# A nanobody against a DUF3253 domain-containing protein

The target is a DUF3253 domain-containing protein from a Planctomycetaceae bacterium.

Target sequence: MQASDTLTPQLRDHCTQVLEAYLIRDAASRSASPDYSGWLDRITRMDGLTARDLTSAHGFLIAEGLLRFEITGRSVGLQYQVSTLGRDMLRKANATSEEDEPDARTDVEEPDTRSAA

Starting nanobody, numbered sequentially along the chain: QVQLVESGGGLVQPRGSLRLSCAASGFSISIYLMSWYRQAPGKEREMVSTINFSGTPLNYSDSVKGRFTISRDNAKNTVYLHMNSLKPEDTAVYYCNALGDPNIPWGQGTQVTVSS

Predicted complex (target, then binder):
């Protein structure tokens, strides 16, 4: 599935909202706790998005490398982190407000998943 | 030099109002999500509200919903927090910051004190 070719305006809007929500939670957790790992529980509810909308947005964001996931600890499922590419994509979209025209994959490497102190 | 300067705090009585300002210099806020935080004595810094690039508020903490309004003026490179119906529990140093860029330092904050 071609991400840019099949990215509907609605899915794009939902993906933006989900990325923003993860950034907000990351910033809030980081300011609140020096022990914060950098990884967040899955967002399962957002005003204005159905469960299906959230599933679709997560799937797209993960497939495009904008949101990373891993199992980080006990047995309680996946945790998530906005990638460097995800942060850059949000800033770039706002700076120009024009559709990006990357002709090829922009395989930027993901941020390290190691805990940096 | 990249800098955030908060202002507008002061001593206010319960149910009073204040408008805080956060002026940025050395970078443009226009490409950032911007947030207000507060830190009460002996507590960790907590996020209060966040606003997106185009001026739409994205969230408010439950303790301030309906009482506080975040806004931004990108042309003035400034973010605002309009606080109404203030309570003693709102007493804190208030800070703003940009999300997603660790190179943007915290400002000194502005003290809000609501008499008990």
């Amino acid at each position: 599935m071609q991400a840019s070719d099949t990215l509907t305006p609605q899915l794009r809007d939902h993906c933006t909202q989900v990325l923003e929500a993860y950034l907000i939670r990351d910033a809030a957790s980081r300011s609140a706790s020096p022990d914060y790992s950098g990884w967040l529980d899955r967002i399962t509810r957002m005003d204005g998005l159905t469960a299906r909308d959230l599933t679709s947005a997560h799937g797209f964001l993960i497939a495009e490398g904008l949101l990373r996931f891993e199992i980080t600890g006990r047995s309680v499922g996946l945790q998530y982190q906005v990638s460097t590419l995800g942060r850059d994509m949000l800033r770039k979209a706002n700076a120009t407000s024009e559709e990006d025209e990357p002709d090829a994959r922009t395989d930027v490497e993901e941020p390290d998943t190691r805990s940096a102190a | 030099q990249v800098q955030l300067v908060e202002s507008g705090g002061g001593l206010v009585q319960p149910r009073g109002s204040l408008r805080l300002s956060c002026a940025a210099s050395g970078f443009s806020i226009s490409i950032y999500l911007m947030s207000w935080y507060r830190q009460a004595p002996g507590k960790e810094r907590e996020m209060v509200s966040t606003i997106n690039f185009s001026g739409t508020p994205l969230n408010y903490s439950d303790s301030v919903k309906g009482r506080f309004t975040i806004s931004r003026d990108n042309a003035k490179n400034t973010v605002y927090l309009h606080m109404n119906s203030l309570k003693p529990e709102d007493t804190a140093v208030y800070y703003c910051n940009a999300l997603g860029d660790p190179n943007i330092p915290w400002g000194q904050g502005t003290q809000v004190t609501v008499s008990s």

All structures and binding outcomes here come from computation, and none has been measured.

## 1. N59D

N59D brings a large predicted loss against the starting design, the initial incumbent. The binder's N59, in CDR2, only grazes target I24, and the mutant cannot be placed with confidence. Aspartate is nearly the same shape as asparagine, so the added charge or the lost hydrogen-bond donor may be responsible.

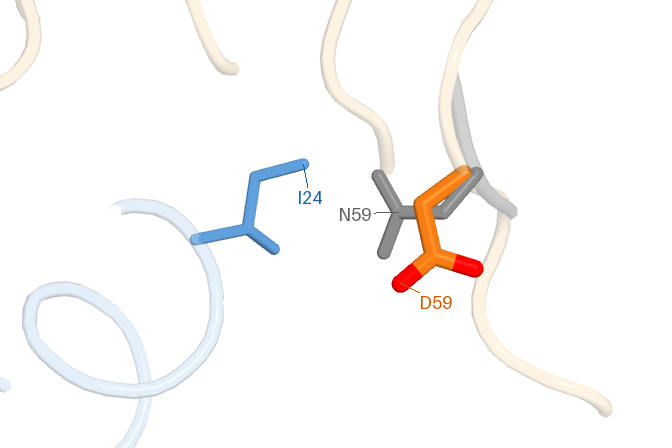
N59D near target I24, overlaid on the incumbent's pose, with the old side chain gray, the new one orange and target residues blue. Each close-up shows one of several predicted models, with close polar atoms joined by dashes; the text counts only contacts that most of the models share.

## 2. I31L+Y32I

The calculation strongly disfavors I31L+Y32I. In the incumbent's CDR1, I31 rests against target R91 and A95, and Y32 also lies against R91. The mutant has no reliable pose. Both positions stay hydrophobic, which suggests that shape matters here, although either substitution could be the cause.

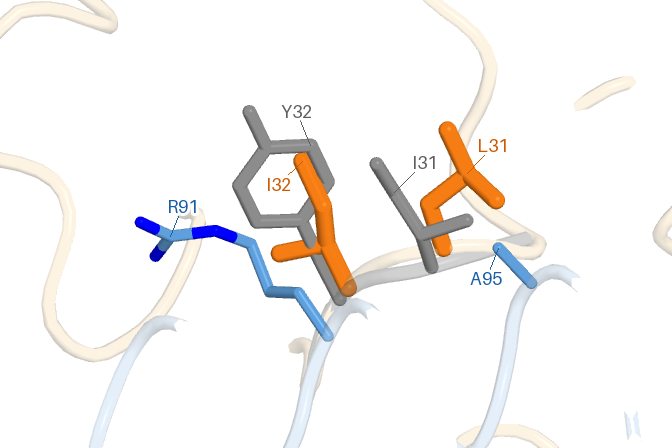
I31L+Y32I overlaid on the incumbent's pose, beside target R91 and A95.

## 3. F53W+L58I

F53W+L58I gives a predicted loss. Within CDR2, F53 leans on target N94, while L58 spans target E20 and I24. One substitution enlarges a ring and the other moves a branch closer to the backbone. Either might disturb the fit, but the mutant's placement is too uncertain to tell.

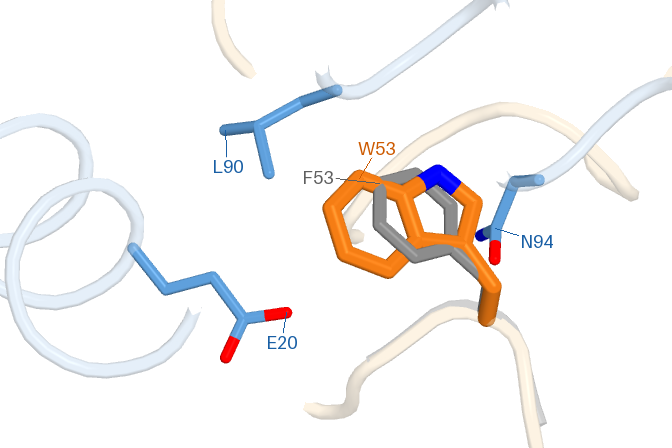
F53W in the incumbent's pose, with target E20, L90 and N94.

## 4. I31W+G100E

For I31W+G100E, the predicted loss is large. The binder's I31 normally meets target R91 and A95, and the backbone of G100, in CDR3, hydrogen-bonds to R91. Glutamate might seem a natural partner for that arginine, yet no dependable pose emerges. Both substitutions add bulk around the same target residue, so crowding is plausible.

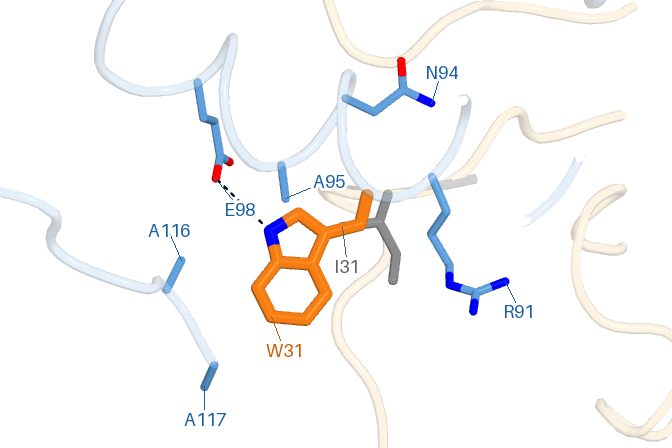
I31W with target residues including R91, N94 and A95.

## 5. S54R+P102D

S54R+P102D is favored by the calculation and becomes the incumbent. Neither position 54 in CDR2 nor position 102 in CDR3 holds a steady contact with the target, before or after. The contacts therefore do not explain the gain. Altered loop flexibility or longer-range electrostatics could contribute, and the credit belongs to the pair.

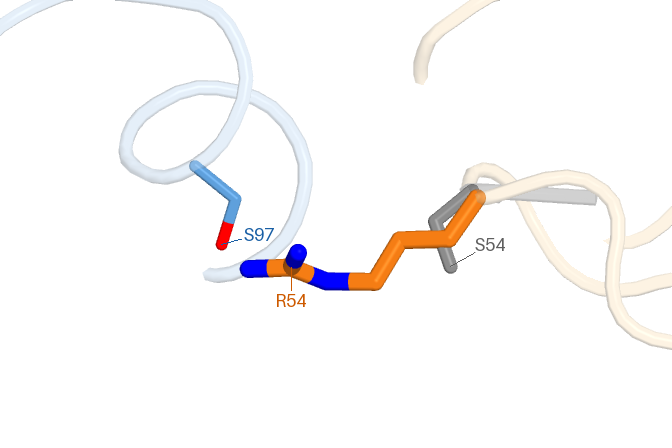
S54R and target S97.

## 6. L99W

L99W is heavily disfavored against the new incumbent. The binder's L99, in CDR3, sits against target I24 and A27, a nonpolar patch on a helix. With tryptophan there, the model finds no convincing arrangement. The indole is probably too large for a space that leucine fills well.

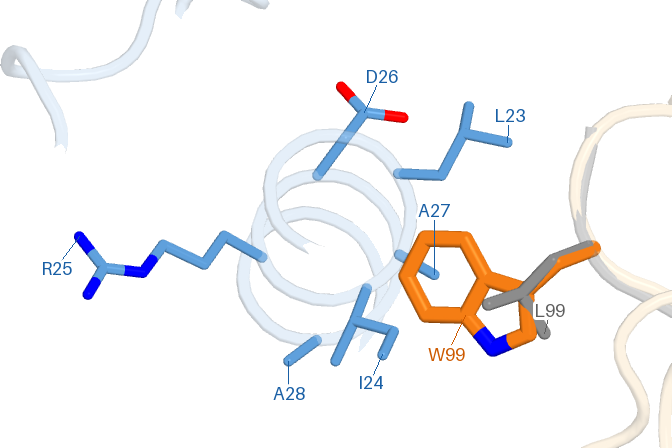
L99W overlaid on the incumbent's pose, beside target L23 through A28.

## 7. D101E

The calculation returns a loss for D101E. In CDR3, D101 just brushes target R91, whereas the longer glutamate forms a salt bridge with it. The new contact does not account for the result. Exposed ion pairs often repay little of the cost of shedding water and immobilizing flexible side chains, so a salt bridge alone is no evidence of improvement.

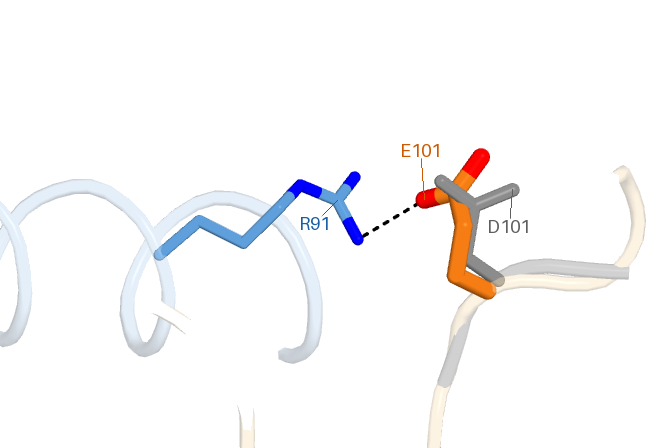
D101E and target R91, with the incumbent laid onto the mutant's pose.

## 8. Y32T+T50S

A large predicted loss follows from Y32T+T50S. The mutant gives up the Y32 ring that lies on target R91 and trims a methyl group from T50, the CDR2 residue touching target I24. Its pose is unresolved. Reduced packing at either site could explain the outcome.

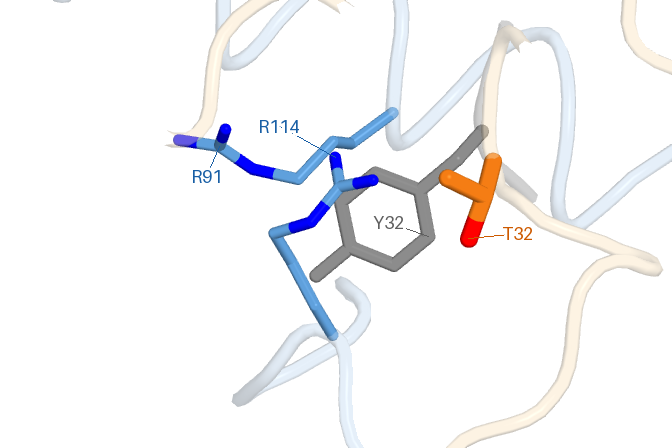
Y32T with target R91 and R114.

## 9. F53R+L58I

F53R+L58I is disfavored by the calculation. Where F53 simply rested on target N94, arginine hydrogen-bonds to the backbone of target L90 and N94 and lies against N94 and A95. The binder's L99 also picks up target L23.

However, I58 keeps only target I24, losing E20, and the binder's I31 comes away from N94 and A95. Arginine may be displacing I31. L58I is also common to this mutant and mutant 3, so it could underlie both losses.

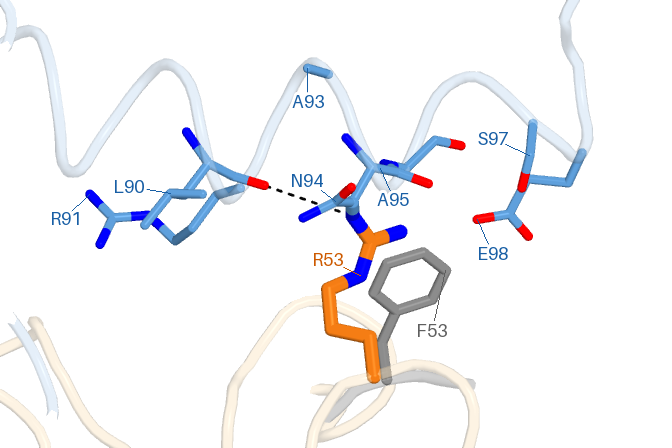
F53R among target residues including L90, N94 and A95.

## 10. S28T

S28T leaves the prediction essentially unchanged, and the incumbent stays. Neither serine nor threonine at this CDR1 position makes a lasting target contact, consistent with an extra methyl group having little to act on.

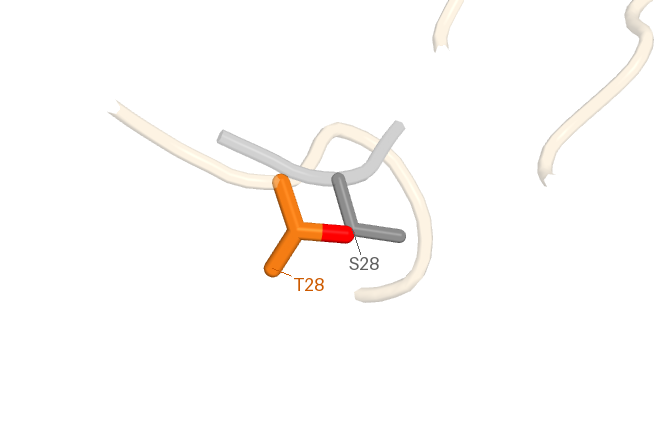
S28T, with no target residue close enough to be drawn.

## 11. T50L+N59F

With T50L+N59F, the calculation shows a large loss. The binder's T50 contacts target I24, and N59 sits at that residue's edge. Bigger hydrophobic groups might be expected to cover an isoleucine better, but the mutant yields no trustworthy pose. There may be too little room, as the binder's M47, L58 and L99 already surround I24.

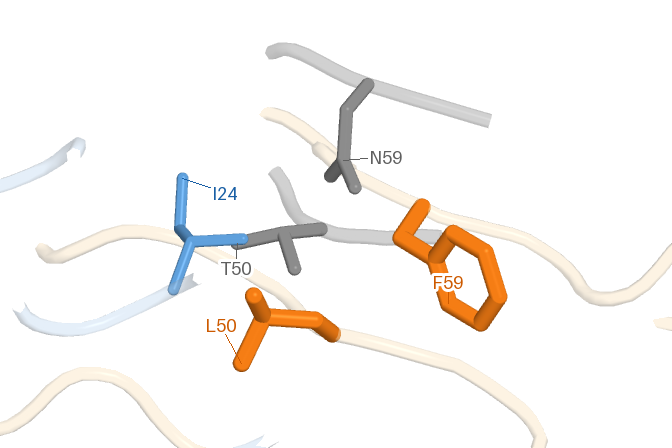
T50L+N59F around target I24.

## 12. Y32R

Y32R alone produces a large predicted loss. Tyrosine lies against target R91, whereas the replacement arginine has no steady target contact. An aromatic face suits both the aliphatic stem and the charged tip of an arginine, while a second positive charge may be repelled. A need for the ring would also fit the losses in mutants 2 and 8.

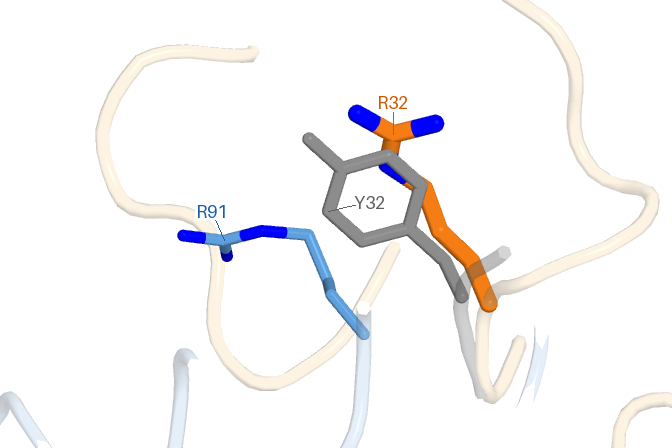
Y32R and target R91.

## 13. L99A

L99A is strongly disfavored. Leucine's packing on target I24 and A27 gives way to faint contact with L23 and A27, and the pose shifts. The binder's Y32 leaves target R91, and the backbone hydrogen bond from framework R45 to target S31 disappears. Taken with L99W, this suggests that a medium-sized hydrophobic side chain here seats the wider interface.

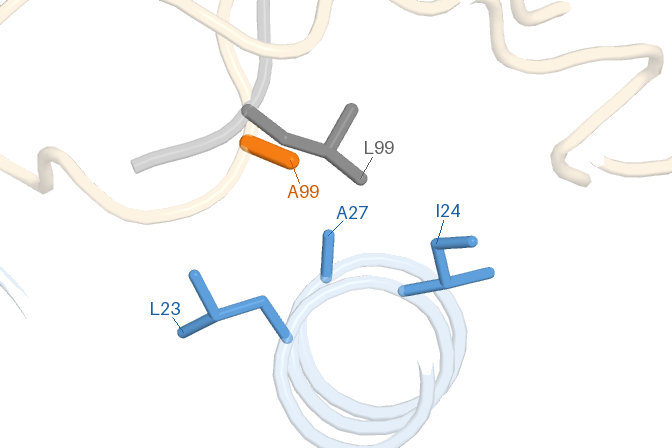
L99A with target L23, I24 and A27.

## 14. F53N

F53N brings a predicted gain and joins S54R+P102D in the incumbent. Asparagine keeps the contact that phenylalanine made with target N94 and adds a hydrogen bond to its backbone. A compact amide appears well matched to this polar site near the end of a helix. Arginine also reached that backbone in mutant 9, but it is much longer and came with L58I.

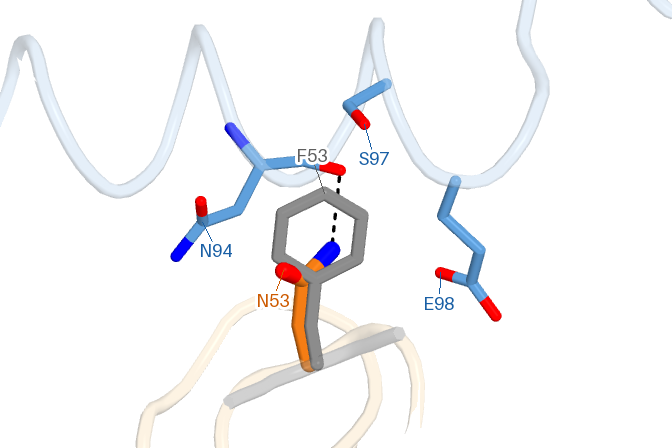
F53N with target N94, S97 and E98.

## 15. R54T+L58W

The calculation disfavors R54T+L58W by a wide margin. The binder's R54 skims target S97 in this incumbent, and threonine makes no steady contact. Position 58 leaves target E20 and I24 altogether: in a different pose, tryptophan lies against target F60, A63 and E64 and hydrogen-bonds to E64. The ring may not fit the original site, though R54T could share responsibility.

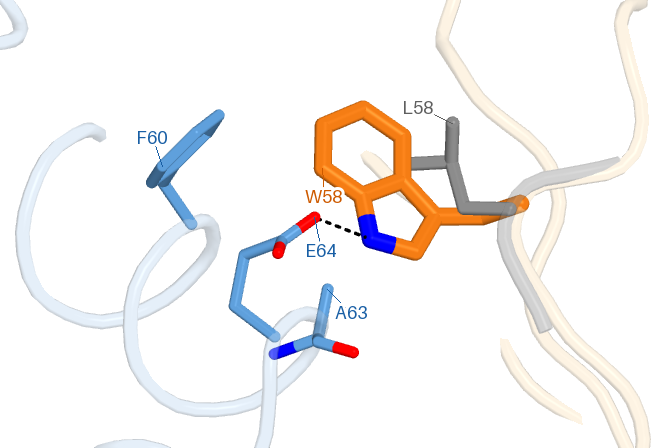
L58W with target F60, A63 and E64, the incumbent laid onto the mutant's pose.

## 16. G100W

G100W results in a large predicted loss. Tryptophan gains packing on target L23, L90 and R91, but glycine's backbone hydrogen bond to R91 is gone. The binder's Y32 also loses R91, and its L33 loses target I24. The side chain seems to act as a wedge where the loop needs to approach closely.

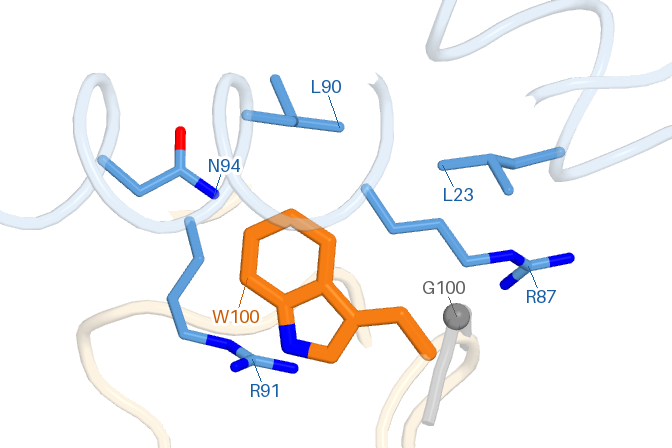
G100W among target residues including L23, L90 and R91.

## 17. L58G+G100A

The outcome for L58G+G100A is a large predicted loss. Glycine at binder position 58 gives up the contacts with target E20 and I24. Alanine at position 100 retains the backbone hydrogen bond to target R91 and adds contact with L23, yet the pose shifts. The missing leucine, the added methyl group or both may be responsible.

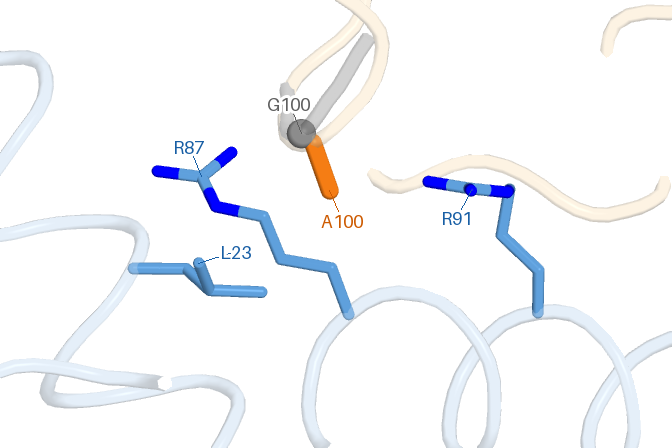
G100A with target L23, R87 and R91, the incumbent laid onto the mutant's pose.

## The final design

The best design is mutant 14, which carries F53N+S54R+P102D. It shows a large predicted gain over the start, and its interface is modelled with confidence.

Final sequence: QVQLVESGGGLVQPRGSLRLSCAASGFSISIYLMSWYRQAPGKEREMVSTINNRGTPLNYSDSVKGRFTISRDNAKNTVYLHMNSLKPEDTAVYYCNALGDDNIPWGQGTQVTVSS

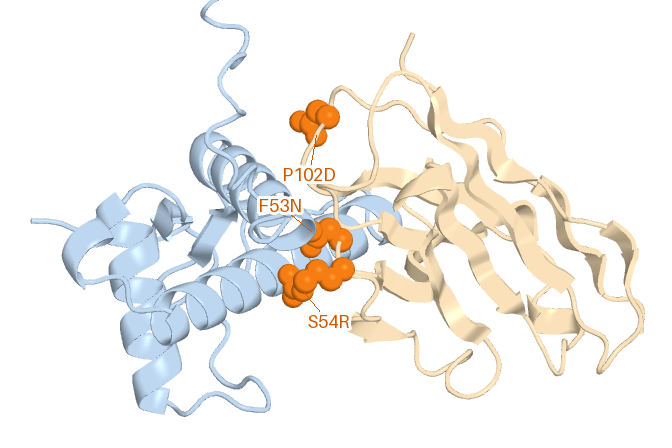
The final complex, with the target pale blue, the binder pale orange and the side chains that differ from the start as orange spheres.

## What the target wants from a binder

The predictions favor close-fitting, mostly nonpolar cover over target E20, I24, A27 and A28, supplied by the binder's L33, M47, T50, L58 and L99. The evidence is clearest at position 99, where leucine outperforms both alanine and tryptophan. Keeping T50 and L58 is supported only by paired substitutions. Framework Y37, E44 and R45 extend the interface to target S31 and A32, but remain untested.

Around target R91, N94 and A95, the calculation favors an aromatic ring at binder position 32, glycine at 100 and a small hydrogen-bonding amide at 53. I31 also packs here and, in the final design, hydrogen-bonds to N94 through the backbone. R54 and D102 are favored together, for reasons the contacts leave open.

The predictions argue against bulk at positions 99 and 100, a positive charge at 32, aspartate at 59 and glutamate at 101. New contacts are a poor guide when they come at the expense of those that already seat the binder.